# An antibody interface on the PhiH1 repressor

A tryptophan in a loop, just beyond a pair of glutamates, marks this site on the phage PhiH1 repressor protein from Halobacteria. The binder is an antibody Fv. All structures and binding outcomes here are computational estimates, untested by experiment.

Target sequence: MTQMRRMGRWMYTVDERILEHLSEEAWASPSTMEAESEFQQLGADSEYIEQRCGQLVERELVAPIINGGRMYEITRWGLAYLRGDLDASHLQKWGRY

Starting antibody: VH: QVQLVQSGAEVKKPGSSVKVSCKASGGTDISKNISWVRQAPGQGLEWMGWIRLSSGKTNYAQKFQGRVIITADESSNTAYMELNSLKSEDTAVYYCAKLVLEAPPDPNDLSVNQYFIWGQGTMVTVSS VL: DIVLTQTPLSLPVSLGDQASISCRSSQSVFQGDNFSFIHWYLQKPGQSPKLLIYKVSNRASGVPDRFSGSGSGTDFTLKISRVEAEDLGVYFCSQTVSGGPMTFGAGTKLELK

This is the structural model for those sequences.
């Protein structure tokens, strides 16, 4: 049974939609995510999604696929966040916690 | 562990339809995106389409567009593949498959192992 | 559409031999939003396919280290350093696109001489 997620104050709703999508599709681009209904419901375009992917990468919840253009995949920390096993309020832009 | 269990073998006449089920069970990773792949006797694997269980969104291979309908029952974690207007060349084993993401044993390795799990297959025989 | 061409289609071996199987994609797997990865599966008689190698070179959980994958661009290779009886069967390469189809090679049958 999953615990409640612990969002950081730096996080927005779209960040959770990104992590959820990457936990289902393994990897995706901002443009393919923009086409999904849950992102359209938030009014999130590909430029905004890419900006948020950058924030998730800086906190190591998501990793870019090297030489894959604008493709991202979820990390073990991203999976742990979704399960409620990681407190995102303690994450910092340049390091692991 | 997540497991995929498919419905039993079927024998069908040309022109009829078949509906194969695929139930995901076990583990904490509820199946969200299920692909259907078939394999004719002695032949290779052929992707038919997928469904995302959470939204019902589907994507079909062009060859099967108009003949295949993939549906899901989210409450039972079951996906279905219906193939209409059956022909003898539709005789095959039909598989469902799901991508699973798994953290590696080393806690310092932030990468995620990816693998597909497959159902046991459902033989569909189309003969007059 | 992307086509995966496997060679050879049949590979007779003796136990203990090294085996090498090639998979060639008709298009590079690194193209913008159509980015994709090559995977390798083994299908034993009467069984469903089992993943061996994902994303070109990563061994799936429980896969022995005698299996290795390599390649880039359009050319990819699966190697078995020392074939054991349990390795016999049909090997498929596969390509997946995010949100898109799965594509399969025709298969390579690894069998005893």
């Amino acid at each position: 049974m999953t615990q409640m997620r612990r969002m950081g104050r730096w996080m927005y709703t779209v960040d959770e939609r990104i992590l959820e999508h990457l936990s289902e599709e393994a990897w995706a681009s901002p443009s393919t995510m923009e086409a999904e209904s849950e992102f359209q419901q938030l009014g999130a375009d590909s430029e905004y999604i890419e900006q948020r992917c950058g924030q998730l990468v800086e906190r190591e919840l998501v990793a870019p696929i090297i030489n894959g253009g604008r493709m991202y995949e979820i990390t073990r920390w991203g999976l742990a966040y979704l399960r409620g096993d990681l407190d995102a309020s303690h994450l910092q832009k340049w390091g692991r916690y | 562990q997540v497991q995929l269990v498919q419905s039993g073998a079927e024998v069908k006449k040309p022109g009829s339809s078949v509906k194969v089920s695929c139930k995901a069970s076990g583990g904490t990773d509820i199946s969200k995106n299920i692909s259907w792949v078939r394999q004719a006797p002695g032949q290779g694997l052929e992707w038919m389409g997928w469904i995302r269980l959470s939204s019902g969104k589907t994507n079909y291979a062009q060859k099967f567009q108009g003949r295949v309908i993939i549906t899901a029952d989210e409450s039972s974690n079951t996906a279905y593949m219906e193939l209409n207007s059956l022909k003898s060349e539709d005789t095959a084993v039909y598989y469902c498959a799901k991508l699973v993401l798994e953290a590696p044993p080393d806690p310092n390795d932030l990468s995620v192992n990816q693998y597909f799990i497959w159902g046991q297959g459902t033989m569909v025989t189309v003969s007059s | 559409d992307i086509v995966l061409t496997q060679t050879p289609l049949s590979l007779p071996v003796s136990l203990g031999d090294q085996a090498s199987i090639s998979c060639r994609s008709s298009q590079s797997v690194f193209q913008g939003d159509n980015f994709s990865f090559i995977h390798w599966y083994l299908q034993k008689p009467g069984q469903s396919p089992k993943l061996l190698i994902y994303k070109v070179s990563n061994r799936a959980s429980g896969v022995p280290d005698r299996f290795s994958g390599s390649g880039s661009g359009t050319d990819f290779t699966l190697k078995i350093s020392r074939v054991e009886a349990e390795d016999l069967g049909v090997y498929f390469c596969s390509q997946t696109v995010s949100g898109g189809p799965m594509t399969f090679g025709a298969g390579t049958k690894l069998e005893l001489k």

Numbering runs sequentially along each chain, and antibody residues are marked heavy or light. Initially, heavy CDR-H1 and CDR-H2 face target E24, E25 and E36, heavy CDR-H3 runs past target R76, and the light chain meets target W27. Each design is built on and compared with the template, the best sequence so far.

## Around target R76 and E25

Problem 1. Is predicted binding lost with heavy A103Y and light T96L?

Solution. Yes, it declines. In CDR-H3, heavy Y103 keeps alanine's contact with target R76 and reaches L79 and R83, while light L96 settles against target W27. Heavy L110, however, stops packing against target R76, so the added bulk may disturb existing contacts.

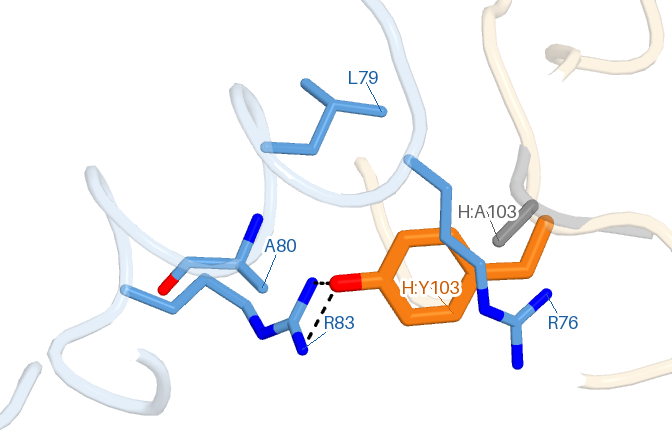
Heavy A103Y near target R76, L79 and R83, with the old side chain gray, the new one orange and the target blue. These views use one predicted model apiece and draw its polar contacts as dashes; a bond that most other predictions lack is treated as absent in the text.

Problem 2. Estimate whether heavy R52L, L99F and L101I improve, impair or maintain binding.

Solution. They likely impair it. Heavy F99 still meets target A26, and heavy I101 adds target L79. But leucine at heavy 52 cannot form arginine's salt bridges to target E24, E25 and E36, the probable cost.

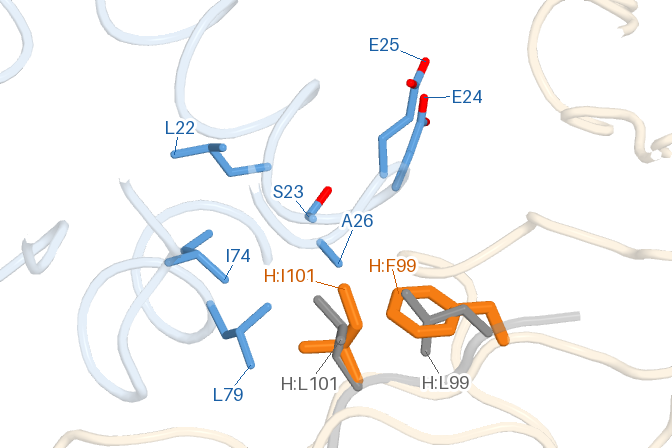
Heavy L101I and L99F near target S23, A26 and L79.

Problem 3. Is the design with heavy N33R, S111Y and F116D predicted to bind worse than the template?

Solution. No, better, and it becomes the template. Heavy R33 turns a hydrogen bond to target E25 into a salt bridge, which suits this acidic patch. Heavy Y111 lies against target A63, whereas serine only grazed R76. Heavy 116 makes no lasting contact either way, and no single substitution can be credited.

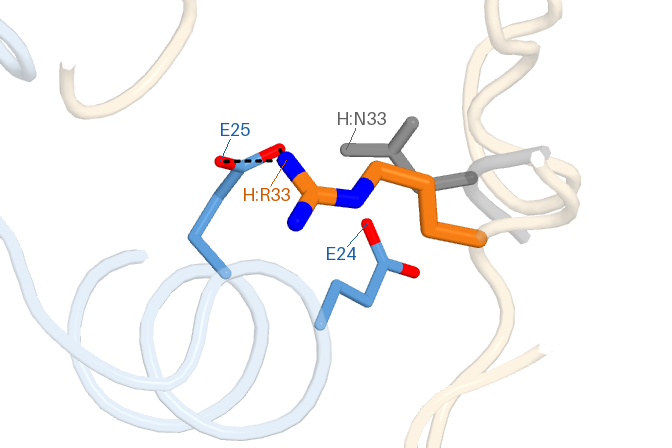
Heavy N33R beside target E24 and E25.

Problem 4. A colleague expects heavy L101I and Q114L to weaken binding. Do the predictions agree?

Solution. No, modelled binding is stronger, and both carry forward. Heavy I101 covers target S23 and A26 as leucine did. Heavy L114 skims target A26 and now W27, and heavy V112 gains target I74. These modest changes suggest a snugger nonpolar fit.

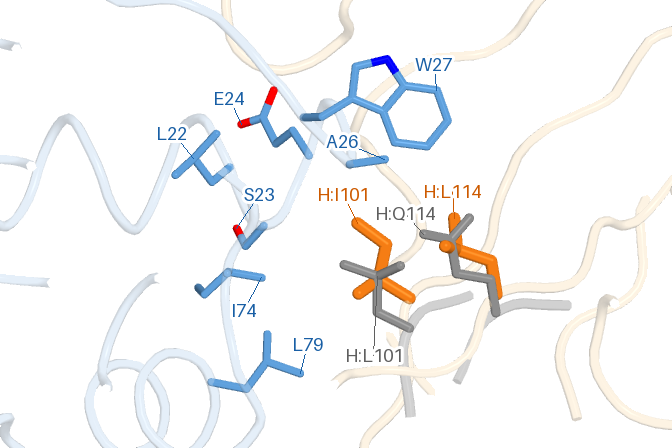
Heavy L101I and Q114L near target S23, A26, W27 and I74.

## Heavy CDR-H3 and light CDR-L1

Problem 5. Would heavy P107L and L110Y with light F35Y hurt the modelled grip?

Solution. Yes, severely. Heavy L107 packs against target R76, heavy Y110 hydrogen-bonds to target E60, and light Y35 bonds to the target G69 backbone. Yet heavy Y111 and V112 lose target A63 and I74. Replacing a rigid proline and enlarging a nearby residue may reshape CDR-H3.

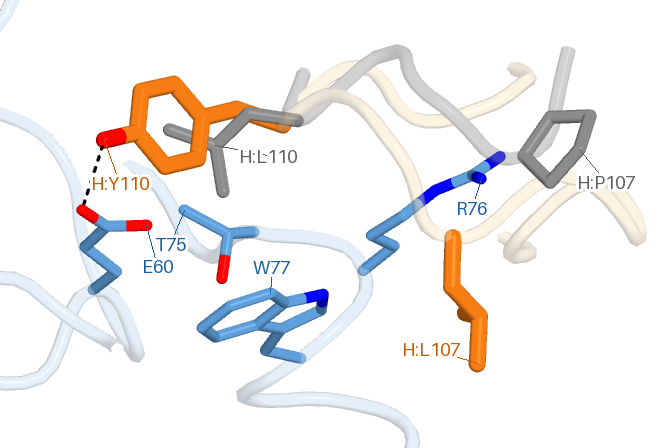
Heavy L110Y and P107L near target E60, T75 and R76.

Problem 6. Do light F30L, F35G and K55G weaken or strengthen the predicted association?

Solution. They weaken it. Light 30 loses a faint contact with target N67, and light G35 has no ring to lay on target M71. Light G55 gives up both packing on target W27 and the salt bridge to E73. New contacts elsewhere on target W27 apparently cannot compensate.

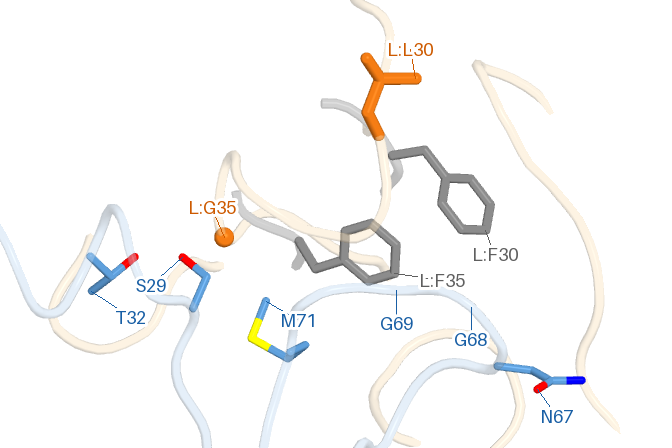
Light F35G and F30L near target N67 and M71.

Problem 7. Does predicted binding fall with heavy R33E, I101L, P104L and Y111T?

Solution. Yes, steeply, and no reliable bound structure emerges. Heavy R33 pairs with target E25 in the template, so a glutamate there would plausibly be repelled. The other substitutions alter contacts with target S23, A26, R76 and A63, leaving the cause uncertain.

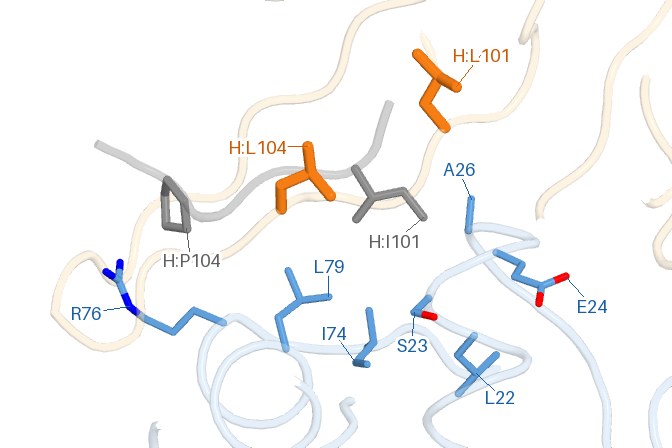
Heavy I101L and P104L, overlaid on the template's pose, near target S23, A26 and R76.

Problem 8. Estimate the effect of heavy R52Q and P107L on binding.

Solution. They likely impair it greatly. Neutral heavy Q52 offers a hydrogen bond to target E24 in place of salt bridges to E24, E25 and E36. Heavy L107 again meets target R76, but heavy P104 loses its backbone bond there and heavy Y111 leaves target A63. Lost charge and altered loop shape may both matter.

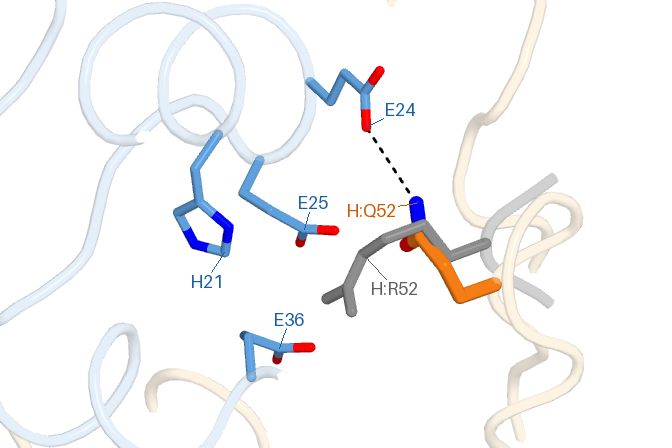
Heavy R52Q among target E24, E25 and E36.

Problem 9. With heavy R33G and L114P and light F37W, is predicted binding worse than the template's?

Solution. Yes, far worse, and the complex cannot be modelled with confidence. Glycine removes the charge facing target E25, proline may bend CDR-H3, and tryptophan may crowd the space light F37 fills against target W27 and I65. These remain guesses.

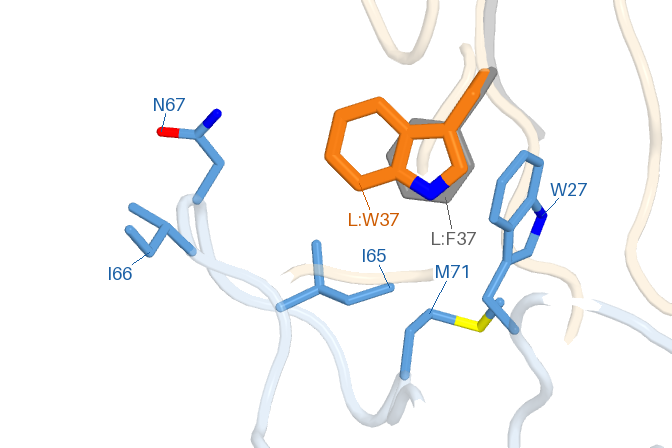
Light F37W, overlaid on the template's pose, near target W27 and I65.

## The acidic rim and target W27

Problem 10. A colleague predicts poorer binding with heavy L53A, S55K and N113R and light S98A. Does the model concur?

Solution. No, predicted binding is stronger, and this becomes the template. Heavy K55 forms a salt bridge to target E38, which serine did not reach, and heavy L114 now packs against target W27. These gains seem to outweigh the bonds lost from light S98 to the target W27 backbone and from heavy R52 and S54 to target E24. Heavy 53 and 113 make no stable contact before or after.

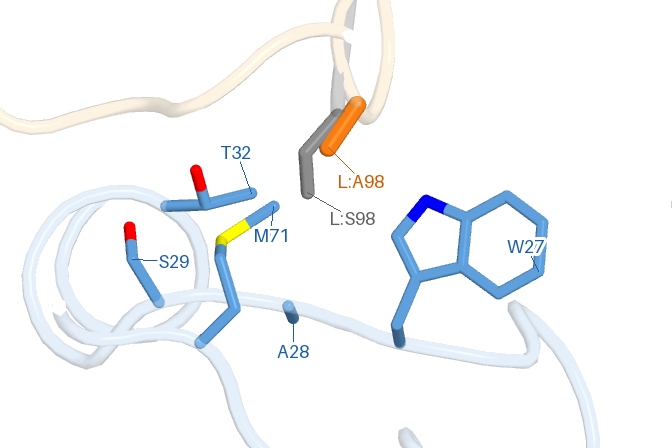
Light S98A near target W27, T32 and M71.

Problem 11. Would heavy L110D and Y111F loosen the predicted hold on the target?

Solution. Yes. Heavy D110 loses leucine's packing on target E60 and T75 and its backbone bond to R76. Placing an acid near target E60 may be unfavorable. Heavy F111, lacking tyrosine's hydroxyl, no longer holds target A63.

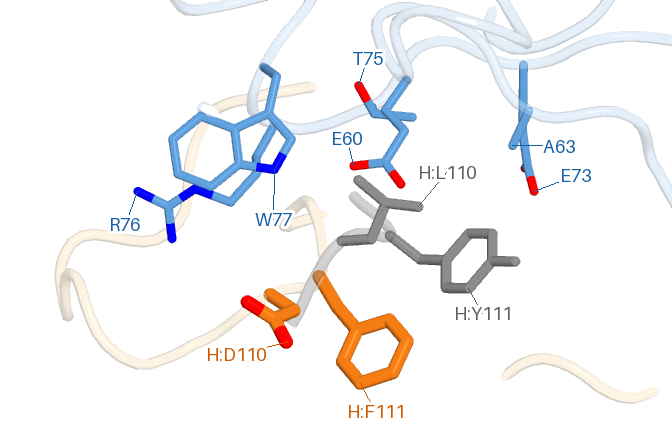
Heavy L110D and Y111F near target E60, A63, T75 and R76.

Problem 12. Do heavy K55Y and light D33N, F35Y and A98R weaken or strengthen modelled binding?

Solution. They weaken it. Heavy Y55 and light N33 drop the salt bridges to target E38 and R70, respectively. Light Y35 shifts toward target G69, and light R98 hydrogen-bonds to target S31, but these seem poor replacements for paired charges.

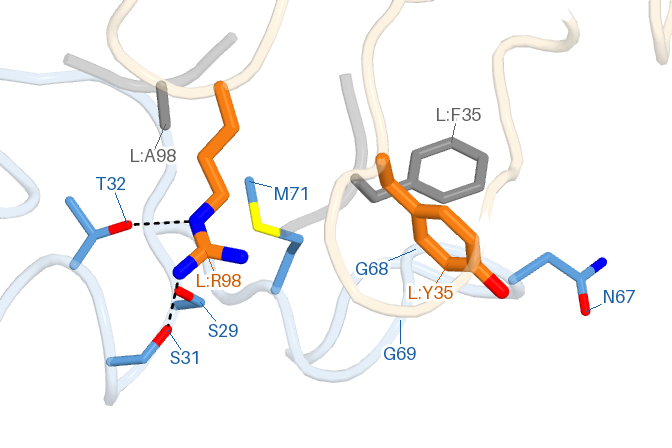
Light F35Y and A98R near target S31, G68 and G69.

Problem 13. Is binding predicted to suffer with heavy K55S, I101L and L114F?

Solution. Yes, greatly. Heavy S55 loses target E38, and heavy L101 keeps target S23 but leaves E24 and A26. Heavy F114 covers target A26 as well as W27, yet heavy K32 loses its salt bridge to target E24. The larger ring may displace its neighbors.

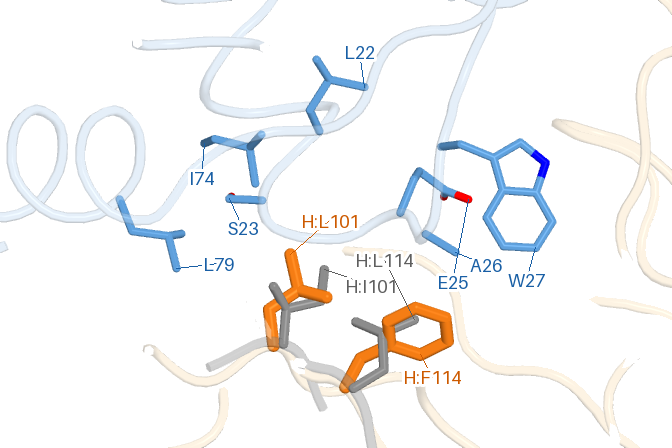
Heavy I101L and L114F near target S23, A26 and W27.

Problem 14. Estimate whether heavy R33Q, L114Q and D116T improve, impair or maintain binding.

Solution. They likely impair it. Heavy Q33 lets go of target E25, and polar heavy Q114 merely brushes target W27, where leucine packed. Heavy 116 still has no steady partner. Lost charge and nonpolar contact are plausible causes.

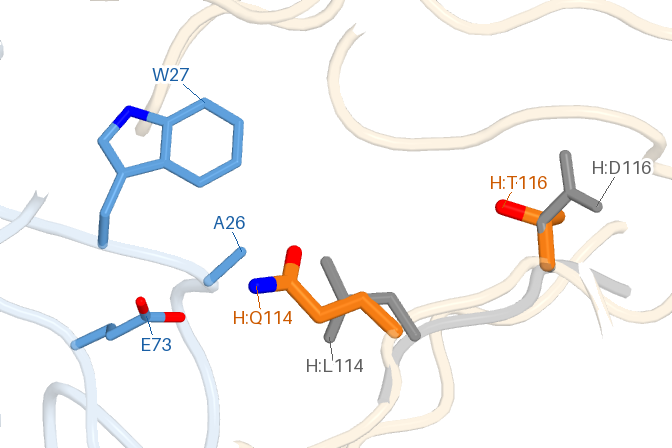
Heavy L114Q and D116T with target A26, W27 and E73.

## Around target I74 and E24

Problem 15. Is the design with heavy V112F and light F35Q, H39V and K55I expected to bind worse?

Solution. Yes. Heavy F112 meets target E73 instead of I74, T75 and L79, suggesting the ring is too large for valine's place. Light Q35 loses packing on target N67 and G68, and light V39 leaves target W27. Light I55 adds target I65 and M71 but sacrifices the salt bridge to E73.

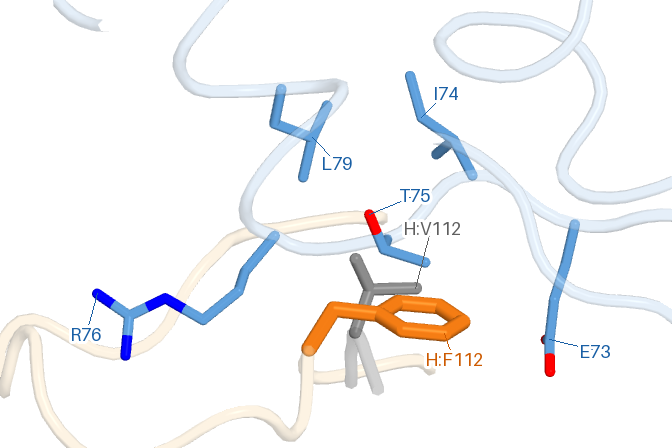
Heavy V112F near target E73, I74, T75 and L79.

Problem 16. A colleague thinks heavy K32R and I101L would bind more poorly. Is that the prediction?

Solution. It is, although both substitutions are conservative. Heavy R32 trades lysine's salt bridge with target E24 for a bond to the S23 backbone. Heavy L101 also loses target E24, and heavy V112 loses I74. Side-chain shape seems to matter even when charge is unchanged.

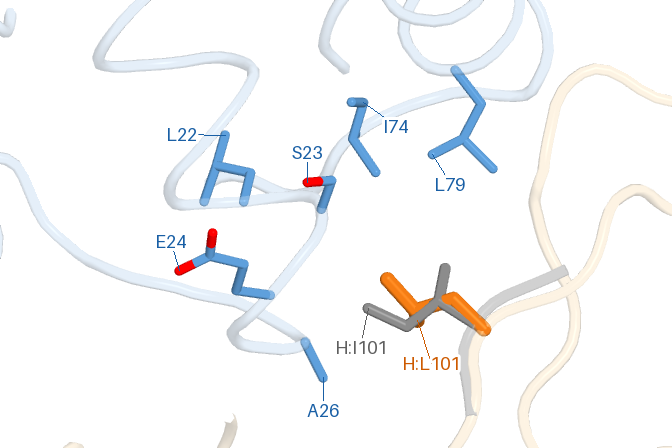
Heavy I101L near target S23, E24 and A26.

Problem 17. Would heavy I101L, D109S and L114F with light A98P hurt the predicted grip?

Solution. Yes, severely. Heavy S109 preserves the backbone bond to target R76, and light P98 gains packing on target M71. However, heavy L101 is left with glancing contacts while heavy F114 spreads over target A26 and W27. As in design 13, heavy K32 loses its salt bridge and heavy V112 loses target I74, suggesting this leucine and phenylalanine fit poorly together.

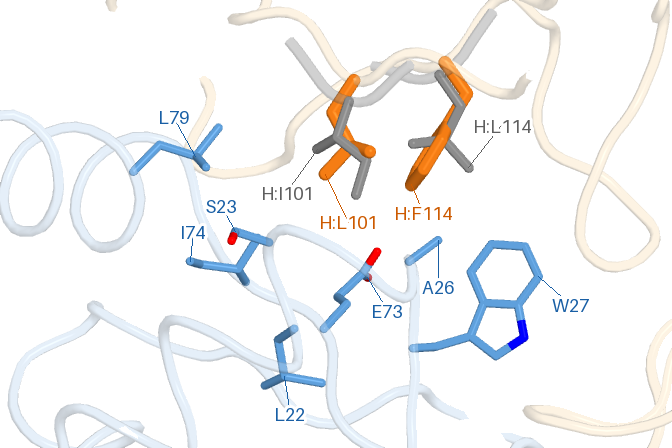
Heavy I101L and L114F near target S23, A26, W27 and I74.

Problem 18. Do heavy K32N, R52K and P104E with light F35S weaken or strengthen the computed association?

Solution. They weaken it greatly. Heavy N32 cannot salt-bridge target E24, and heavy K52 holds target E25 but loses E36. Heavy E104 keeps the backbone bond to target R76 without proline's packing, while light S35 leaves target N67 and G68. The losses probably add up.

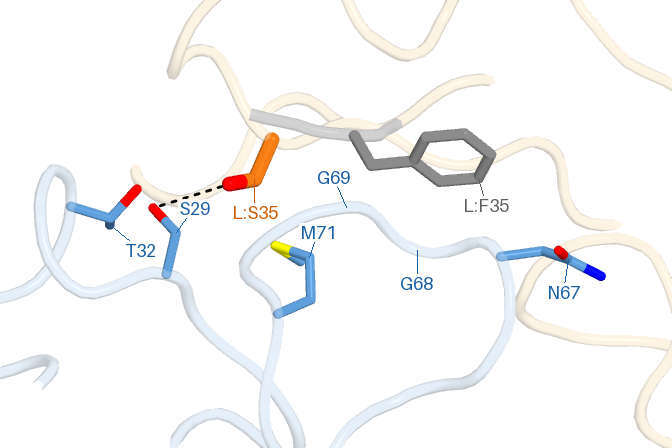
Light F35S near target N67, G68 and M71.

## What the target wants

Design 10 is the best overall, with a confidently modelled interface and far stronger predicted binding than the start. It carries heavy N33R, L53A, S55K, L101I, S111Y, N113R, Q114L and F116D, plus light S98A.

Final antibody: VH: QVQLVQSGAEVKKPGSSVKVSCKASGGTDISKRISWVRQAPGQGLEWMGWIRASKGKTNYAQKFQGRVIITADESSNTAYMELNSLKSEDTAVYYCAKLVIEAPPDPNDLYVRLYDIWGQGTMVTVSS VL: DIVLTQTPLSLPVSLGDQASISCRSSQSVFQGDNFSFIHWYLQKPGQSPKLLIYKVSNRASGVPDRFSGSGSGTDFTLKISRVEAEDLGVYFCSQTVAGGPMTFGAGTKLELK

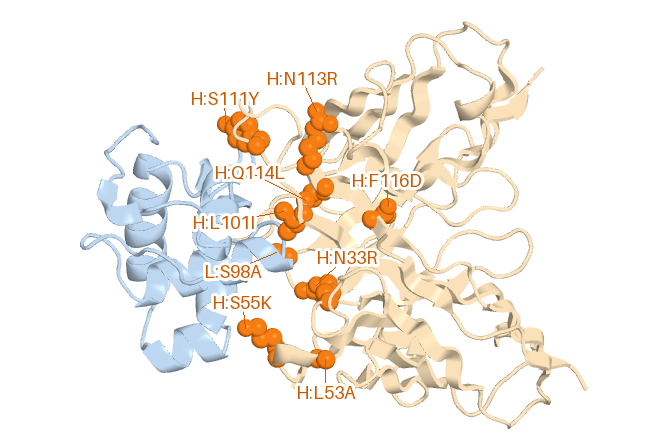
The final complex, with the target pale blue, the antibody pale orange and side chains that differ from the start as orange spheres.

Since substitutions always come in groups, preferences at individual positions are inferences. The predictions favor positive charge facing the target's glutamates: heavy K32 at E24, heavy R33 at E25, heavy R52 at E25 and E36, heavy K57 at E36, heavy K55 at E38, and light K55 at E73. Light D33 supplies the opposite charge for target R70.

They also favor closely fitted packing: heavy I101 against target S23 and A26, heavy V112 against target I74 and L79, and heavy Y111 against target A63. Heavy L114 and light F37 and H39 surround target W27, while light F35 covers target N67 and G68. Target R76 is held largely by backbone hydrogen bonds from CDR-H3, where heavy P104, P107 and L110 appear worth keeping.

The predictions argue against neutralizing or reversing those charges, replacing the CDR-H3 prolines, or forcing aromatic rings into heavy 110, 112 or 114.